A phenylalanine was the only aromatic residue at the site studied here, a mostly helical surface on an anti-sigma-factor antagonist from Gammaproteobacteria. The binder was an 80-residue helical miniprotein. All structures were predicted, and every effect came from comparing computed interfaces, not from measurement.

Target: MTIKISGRFDFSKHQDFINAYKAYPKGEMGFVVDLAEAEYMDSSAMGMLLQLREHSSKVKDSVVLANGNDAINEILKIANFGKLFLIK

Starting binder: SEEILRMLVRLIETVDDPEIMYFLLEAFYDYPKKNKPDILKEYIKKYLDKLEKFARKVSDYDDEDAKKVKSFLDKLEKLQ

Predicted starting complex, target first:
Amino acid sequence: MTIKISGRFDFSKHQDFINAYKAYPKGEMGFVVDLAEAEYMDSSAMGMLLQLREHSSKVKDSVVLANGNDAINEILKIANFGKLFLIK
Amino acid sequence: SEEILRMLVRLIETVDDPEIMYFLLEAFYDYPKKNKPDILKEYIKKYLDKLEKFARKVSDYDDEDAKKVKSFLDKLEKLQ
């Protein structure tokens, strides 16, 4: 299951982000968050990623954070998200 | 910068999973230690009340990650 983010990844995307995955069974799915068109990410978005991980199968790399720009990937690494997500 | 630490503290305020809490606390400590070691204690002192308020609550769970959170918080208290 792939969720594409464009522009600002912040709390304004919250409802659409939840709607993209909530219909899938908890604990059984892997997800890809495609950040190729994301320009910005804040702590609200990072919290939303953690909630997606709670909905996923919770195995290592069950949620893949893909194609982020250098600034986004640096924030993810600083926050230890590389230990919780697969960052590609 | 201090903005990154503020982001980490905001995440810590919302998390209830001990594994995630441990990694966030580790990030909170490691980032200033690596980049601004001379002011590490100042940052710990500034945010410790919030860390105790929100992170300590998961440290009482009966699991291995909760024990790591407890140990890490005790370490931060000694470093301030």

At the start, binder helix 1 lay against target D42, S43, M46, I78, A79 and F81. Helix 2 met target L50, I78–N80 and L84 and formed salt bridges to R53 and K83. Each round made replacements in the incumbent, the best binder up to that point.

## Round 1: L11Y/E26V

Next to the incumbent, the L11Y/E26V variant was predicted to bind far worse, and it could not be placed reliably on the target. In helix 1, L11 had touched target M46 and F81, while E26 in helix 2 had paired with target K83. A bulky tyrosine may have crowded the nonpolar patch, and valine could not form a salt bridge.

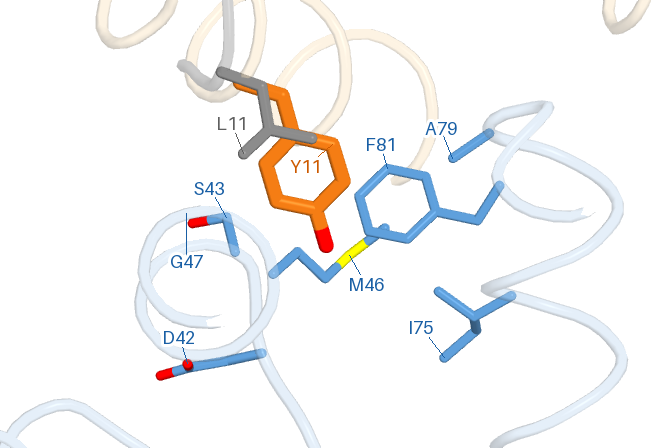
L11Y laid onto the earlier design's pose, with the old side chain gray, the new one orange and target residues, including M46 and F81, blue. In every panel, a dashed line is a polar contact in that particular model; a bond that most other predictions lack is treated as absent in the text.

## Round 2: L11R/D17E/E26D

L11R/D17E/E26D was flagged for a possible large loss of predicted affinity, with no dependable pose. Arginine brought charge to the position facing target M46 and F81, a likely mismatch. The loop replacement D17E preserved a negative charge near target E54, and E26D shortened the partner of target K83.

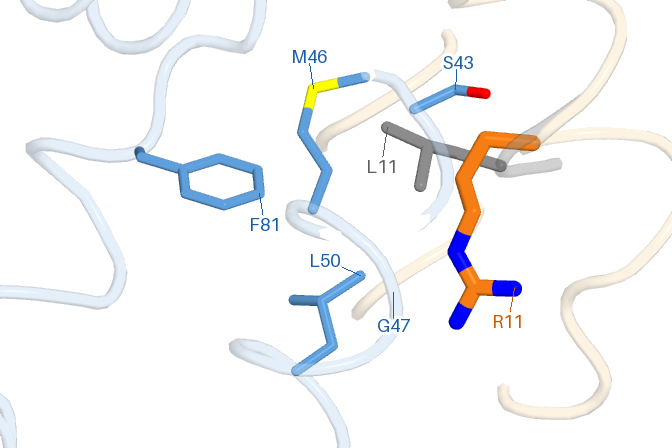
L11R beside target M46, L50 and F81.

## Round 3: Y31Q

The effect of Y31Q on predicted binding was strongly detrimental. Y31 in helix 2 had rested against target I78, and this one replacement left the complex unresolved. The broad aromatic ring probably covered the isoleucine in a way that polar glutamine could not.

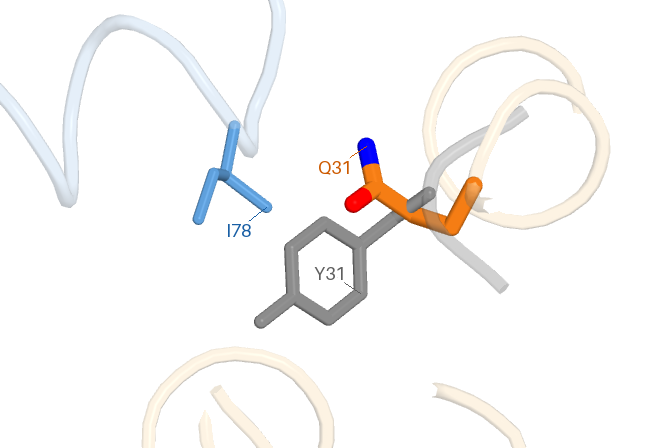
Y31Q beside target I78.

## Round 4: L11I/E26L

Introducing L11I/E26L lowered predicted binding sharply and left the pose uncertain. Isoleucine preserved the size and nonpolar character of the residue facing target M46 and F81. Leucine removed the charge opposite target K83, making it the more drastic chemical change, though the pair was not separated here.

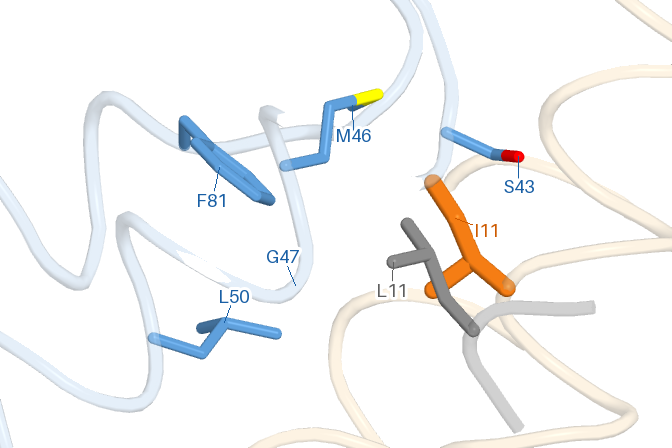
L11I beside target M46, L50 and F81.

## Round 5: D17S/E26D

With D17S/E26D swapped in, the design was a much weaker predicted binder, without a reliable placement. Serine removed a like charge near target E54, which would ordinarily help. Aspartate kept the charge facing target K83 but shortened its reach, so side-chain length at 26 may have mattered.

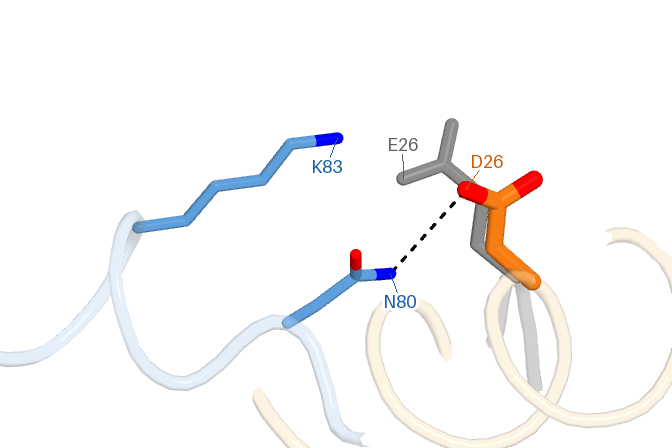
E26D beside target N80 and K83.

## Round 6: R10A/L24K/A27S

Relative to the incumbent, R10A/L24K/A27S was predicted to bind far worse, and no trustworthy pose emerged. R10 in helix 1 had contacted target S43. In helix 2, L24 had grazed target A79 and F81, and A27 had sat against A79 and N80. Adding a charge and a hydroxyl beside this largely nonpolar patch was a plausible cause.

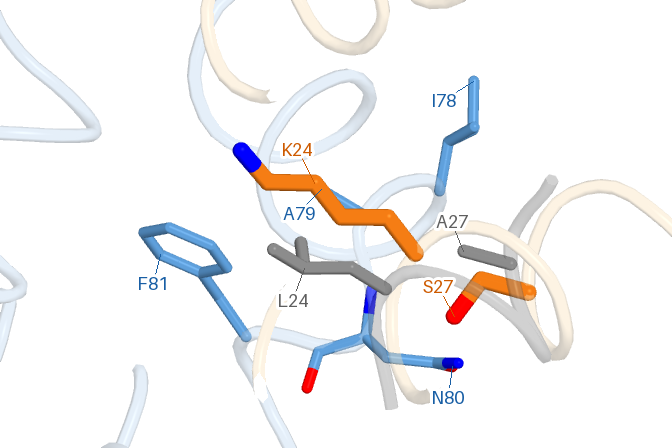
A27S and L24K laid onto the earlier design's pose, near target A79, N80 and F81.

## Round 7: V15A

V15A was flagged for a gain in predicted affinity and became the incumbent. The loop valine had only brushed target L50, and alanine made no steady contact. Binder M7 exchanged target D42 for I75, E19 gained target L84, and L11 lost target F81. The smaller residue may have let the helices settle differently, but its own contacts did not explain the gain.

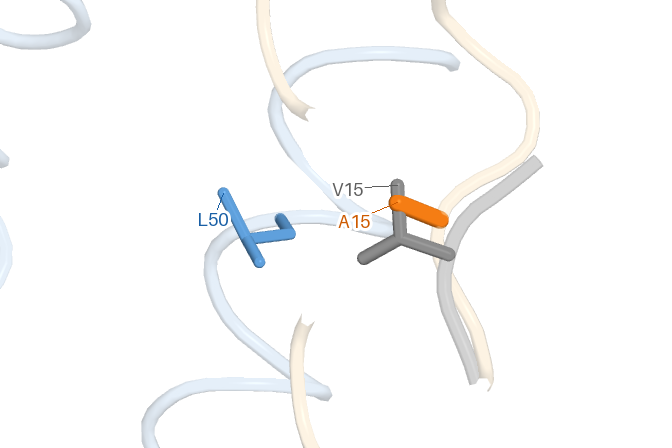
V15A beside target L50.

## Round 8: T14M/I20A

The computed effect of T14M/I20A on binding was favorable, and both replacements were carried forward. In helix 1, T14 had made no steady contact, whereas M14 reached target G47. Glycine leaves open space on a helix, which a long, flexible methionine could plausibly fill.

In helix 2, I20 had touched target L50, E54 and L84, but A20 kept only L84. Binder M7 also lost target S43. The gain could not be assigned to either replacement alone.

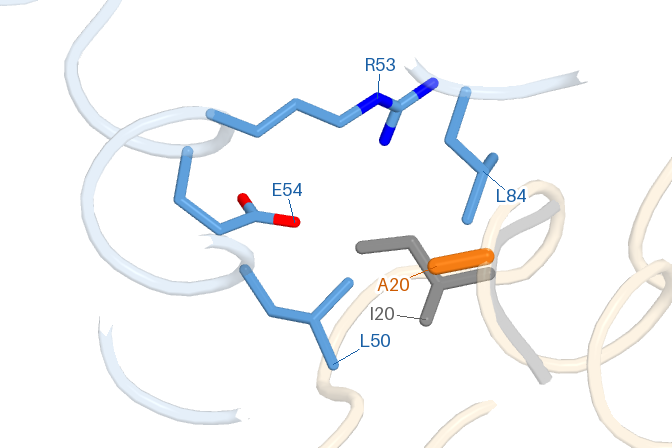
I20A beside target L50, R53, E54 and L84.

## Round 9: F23E

Introducing F23E left predicted binding about intact, and the incumbent stayed. Like phenylalanine, glutamate at this helix 2 position contacted target K83 and L84 and kept the backbone hydrogen bond to target N80. Binder M7 regained target S43. The ring appeared dispensable, perhaps because the hydrogen bond did not depend on the side chain.

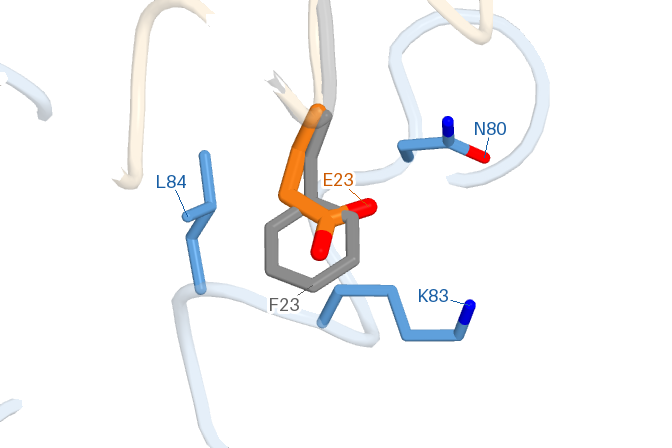
F23E beside target N80, K83 and L84.

## Round 10: F23E/L24V/F72V

Swapping in F23E/L24V/F72V gave a weaker predicted binder. E23 again preserved the contacts of F23, but shortening L24 reduced its contact with target A79 to a glancing one. Position 72 in helix 4 had no steady target contact before or after. Since F23E alone had been neutral, looser packing at 24 or a change within the binder's fold was the likelier cause.

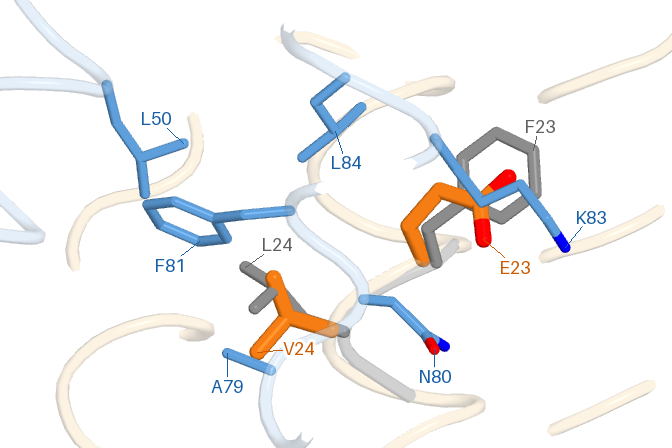
F23E and L24V near target A79, N80, K83 and L84.

## Round 11: L11Y/E19D/Y31R

Compared with the incumbent, L11Y/E19D/Y31R was predicted to bind far worse and had no dependable pose. Tyrosine again added bulk opposite target M46. E19D shortened the helix 2 partner of target R53, and Y31R removed the ring from target I78. Round 3 suggested that losing this ring could have been enough.

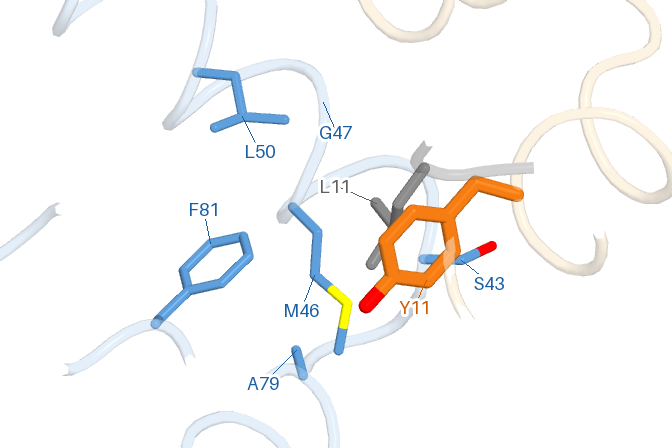
L11Y beside target M46, A79 and F81.

## Round 12: L11I

L11I was flagged as probably making no difference to predicted affinity and was not retained. Leucine had touched only target M46, whereas isoleucine also reached S43 and F81, so the wider contact brought no clear benefit. Its tolerance pointed toward E26L as the problem in round 4, although the incumbent had since changed.

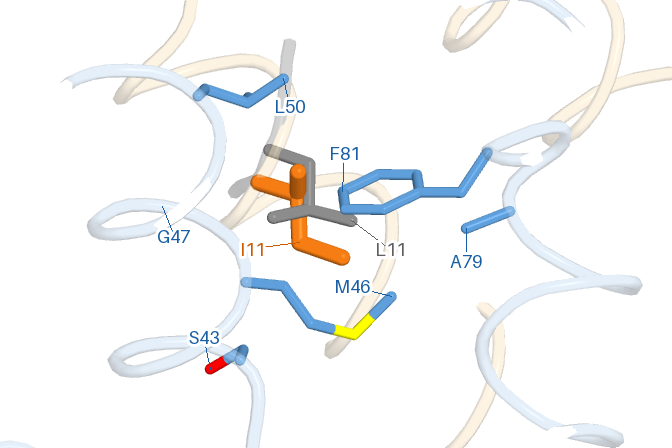
L11I beside target S43, M46 and F81.

## Round 13: R10E/E42G

The effect of R10E/E42G on modelled binding was about neutral, and the incumbent stood. Arginine and glutamate at 10 both hydrogen-bonded to target S43, consistent with a hydroxyl's ability to donate or accept. Binder position 42, in helix 3, made no steady target contact in either form.

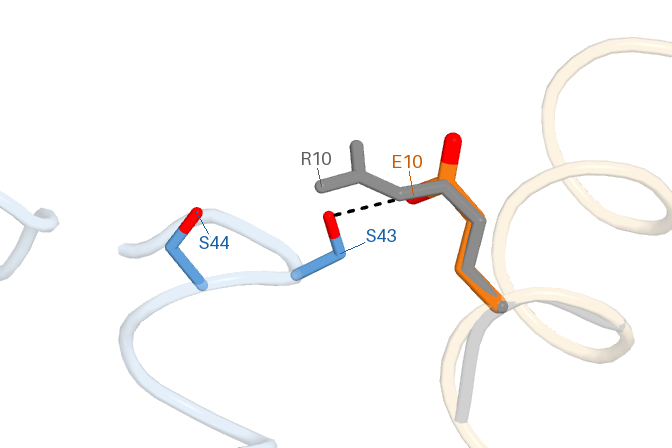
R10E beside target S43 and S44.

## Round 14: E19Y/E26L

Introducing E19Y/E26L greatly lowered predicted binding, leaving the complex poorly defined. Tyrosine could not reproduce the salt bridge from E19 to target R53. By now E26 only skimmed target N80, so the broken R53 pairing was the more evident explanation, though an effect of E26L could not be excluded.

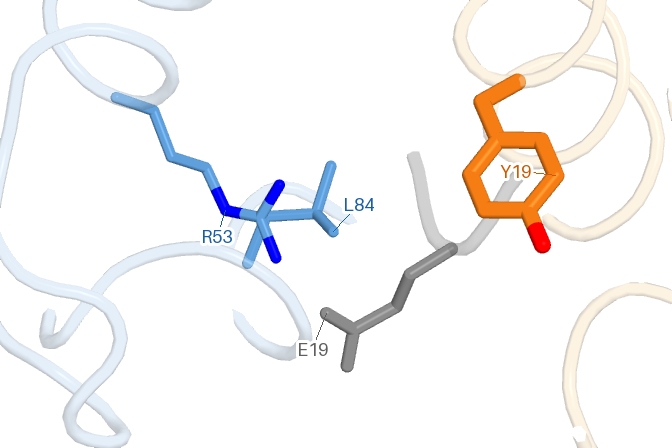
E19Y laid onto the earlier design's pose, near target R53 and L84.

## Round 15: E19K/A27V

With E19K/A27V in place, the design was a far weaker predicted binder and could not be positioned reliably. Lysine put a positive charge opposite target R53, probably turning attraction into repulsion. Valine may also have crowded target A79 and N80, where alanine had fitted.

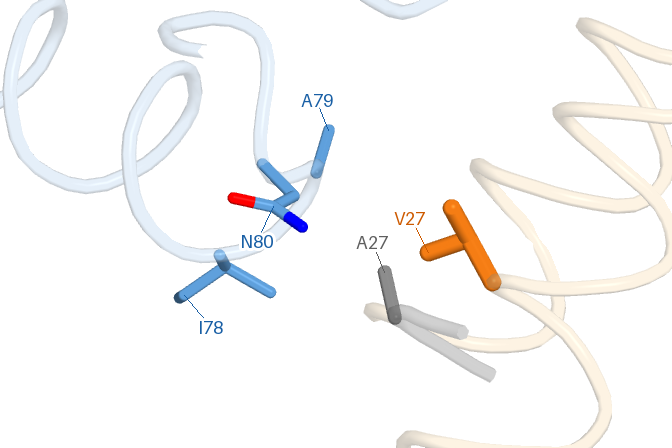
A27V beside target I78, A79 and N80.

## Round 16: L11V/D17S/D60H

Next to the incumbent, L11V/D17S/D60H was predicted to bind better, and all three replacements were kept. V11 touched target S43 and F81 as well as M46, and binder M14 gained target S43 and S44. D17 had formed a salt bridge with target R53 but lay against the like-charged E54. S17 gave up that bridge and hydrogen-bonded to E54 instead. Loop position 60 had no steady target contact before or after.

Relief of repulsion and a closer fit of helix 1 were both plausible, but neither was isolated. The result also cast suspicion on E26D in round 5.

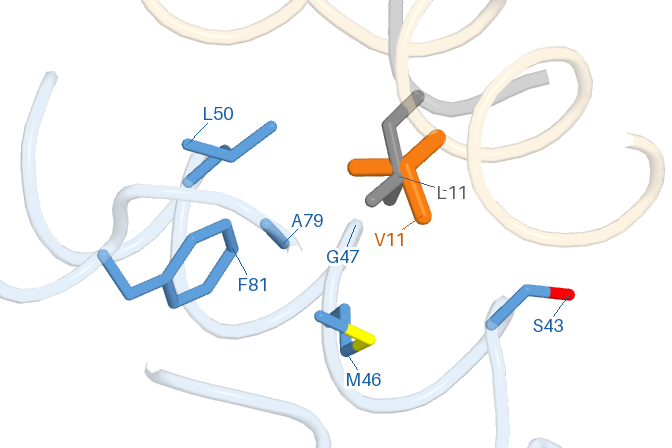
L11V beside target S43, M46 and F81.

## Round 17: R10F/A20N

R10F/A20N was flagged for a large loss of predicted affinity and was not kept. F10 still touched target S43 but offered no side-chain hydrogen bond. N20 exchanged target L84 for L50 and hydrogen-bonded to target R53 and E54. Binder E26 gained a hydrogen bond to target N80, while M14 lost target S43 and S44. The added polar bonds may not have repaid the lost packing and the cost of burying an amide.

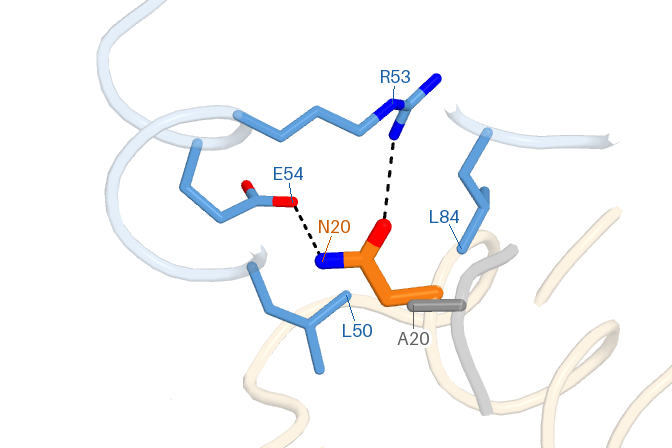
A20N beside target L50, R53, E54 and L84.

## The resulting binder

The best design came from round 16 and carried L11V/T14M/V15A/D17S/I20A/D60H. It had a confidently modelled interface and was predicted to bind far better than the starting design.

Final binder: SEEILRMLVRVIEMADSPEAMYFLLEAFYDYPKKNKPDILKEYIKKYLDKLEKFARKVSHYDDEDAKKVKSFLDKLEKLQ

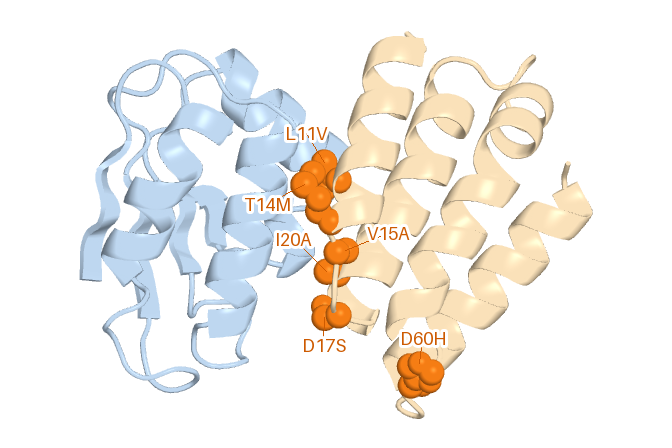
The whole final complex, with the target pale blue, the binder pale orange and side chains that differ from the start shown as orange spheres.

## What the target favored

On helix 1, the predictions favored nonpolar packing: M7 against target M46 and I75, L8 against target A79, a compact aliphatic residue at 11 against target M46 and F81, and M14 over target S43, S44 and G47. Position 10 tolerated either charge beside target S43. In the loop, they favored alanine at 15 and a small, neutral hydrogen-bonding residue at 17 facing target E54.

On helix 2, they favored tyrosine at 31 over target I78, glutamate at 19 opposite target R53, alanine at 20 against target L84, and L24 and A27 around target A79. Position 23 accepted phenylalanine or glutamate while keeping its backbone bond to target N80.

The predictions disfavored glutamine at 31, and also variants with bulk or charge at 11, asparagine at 20, or any tested replacement at 19, 24, 26 or 27. Only Y31Q among these was tested alone, so the other cautions were less certain.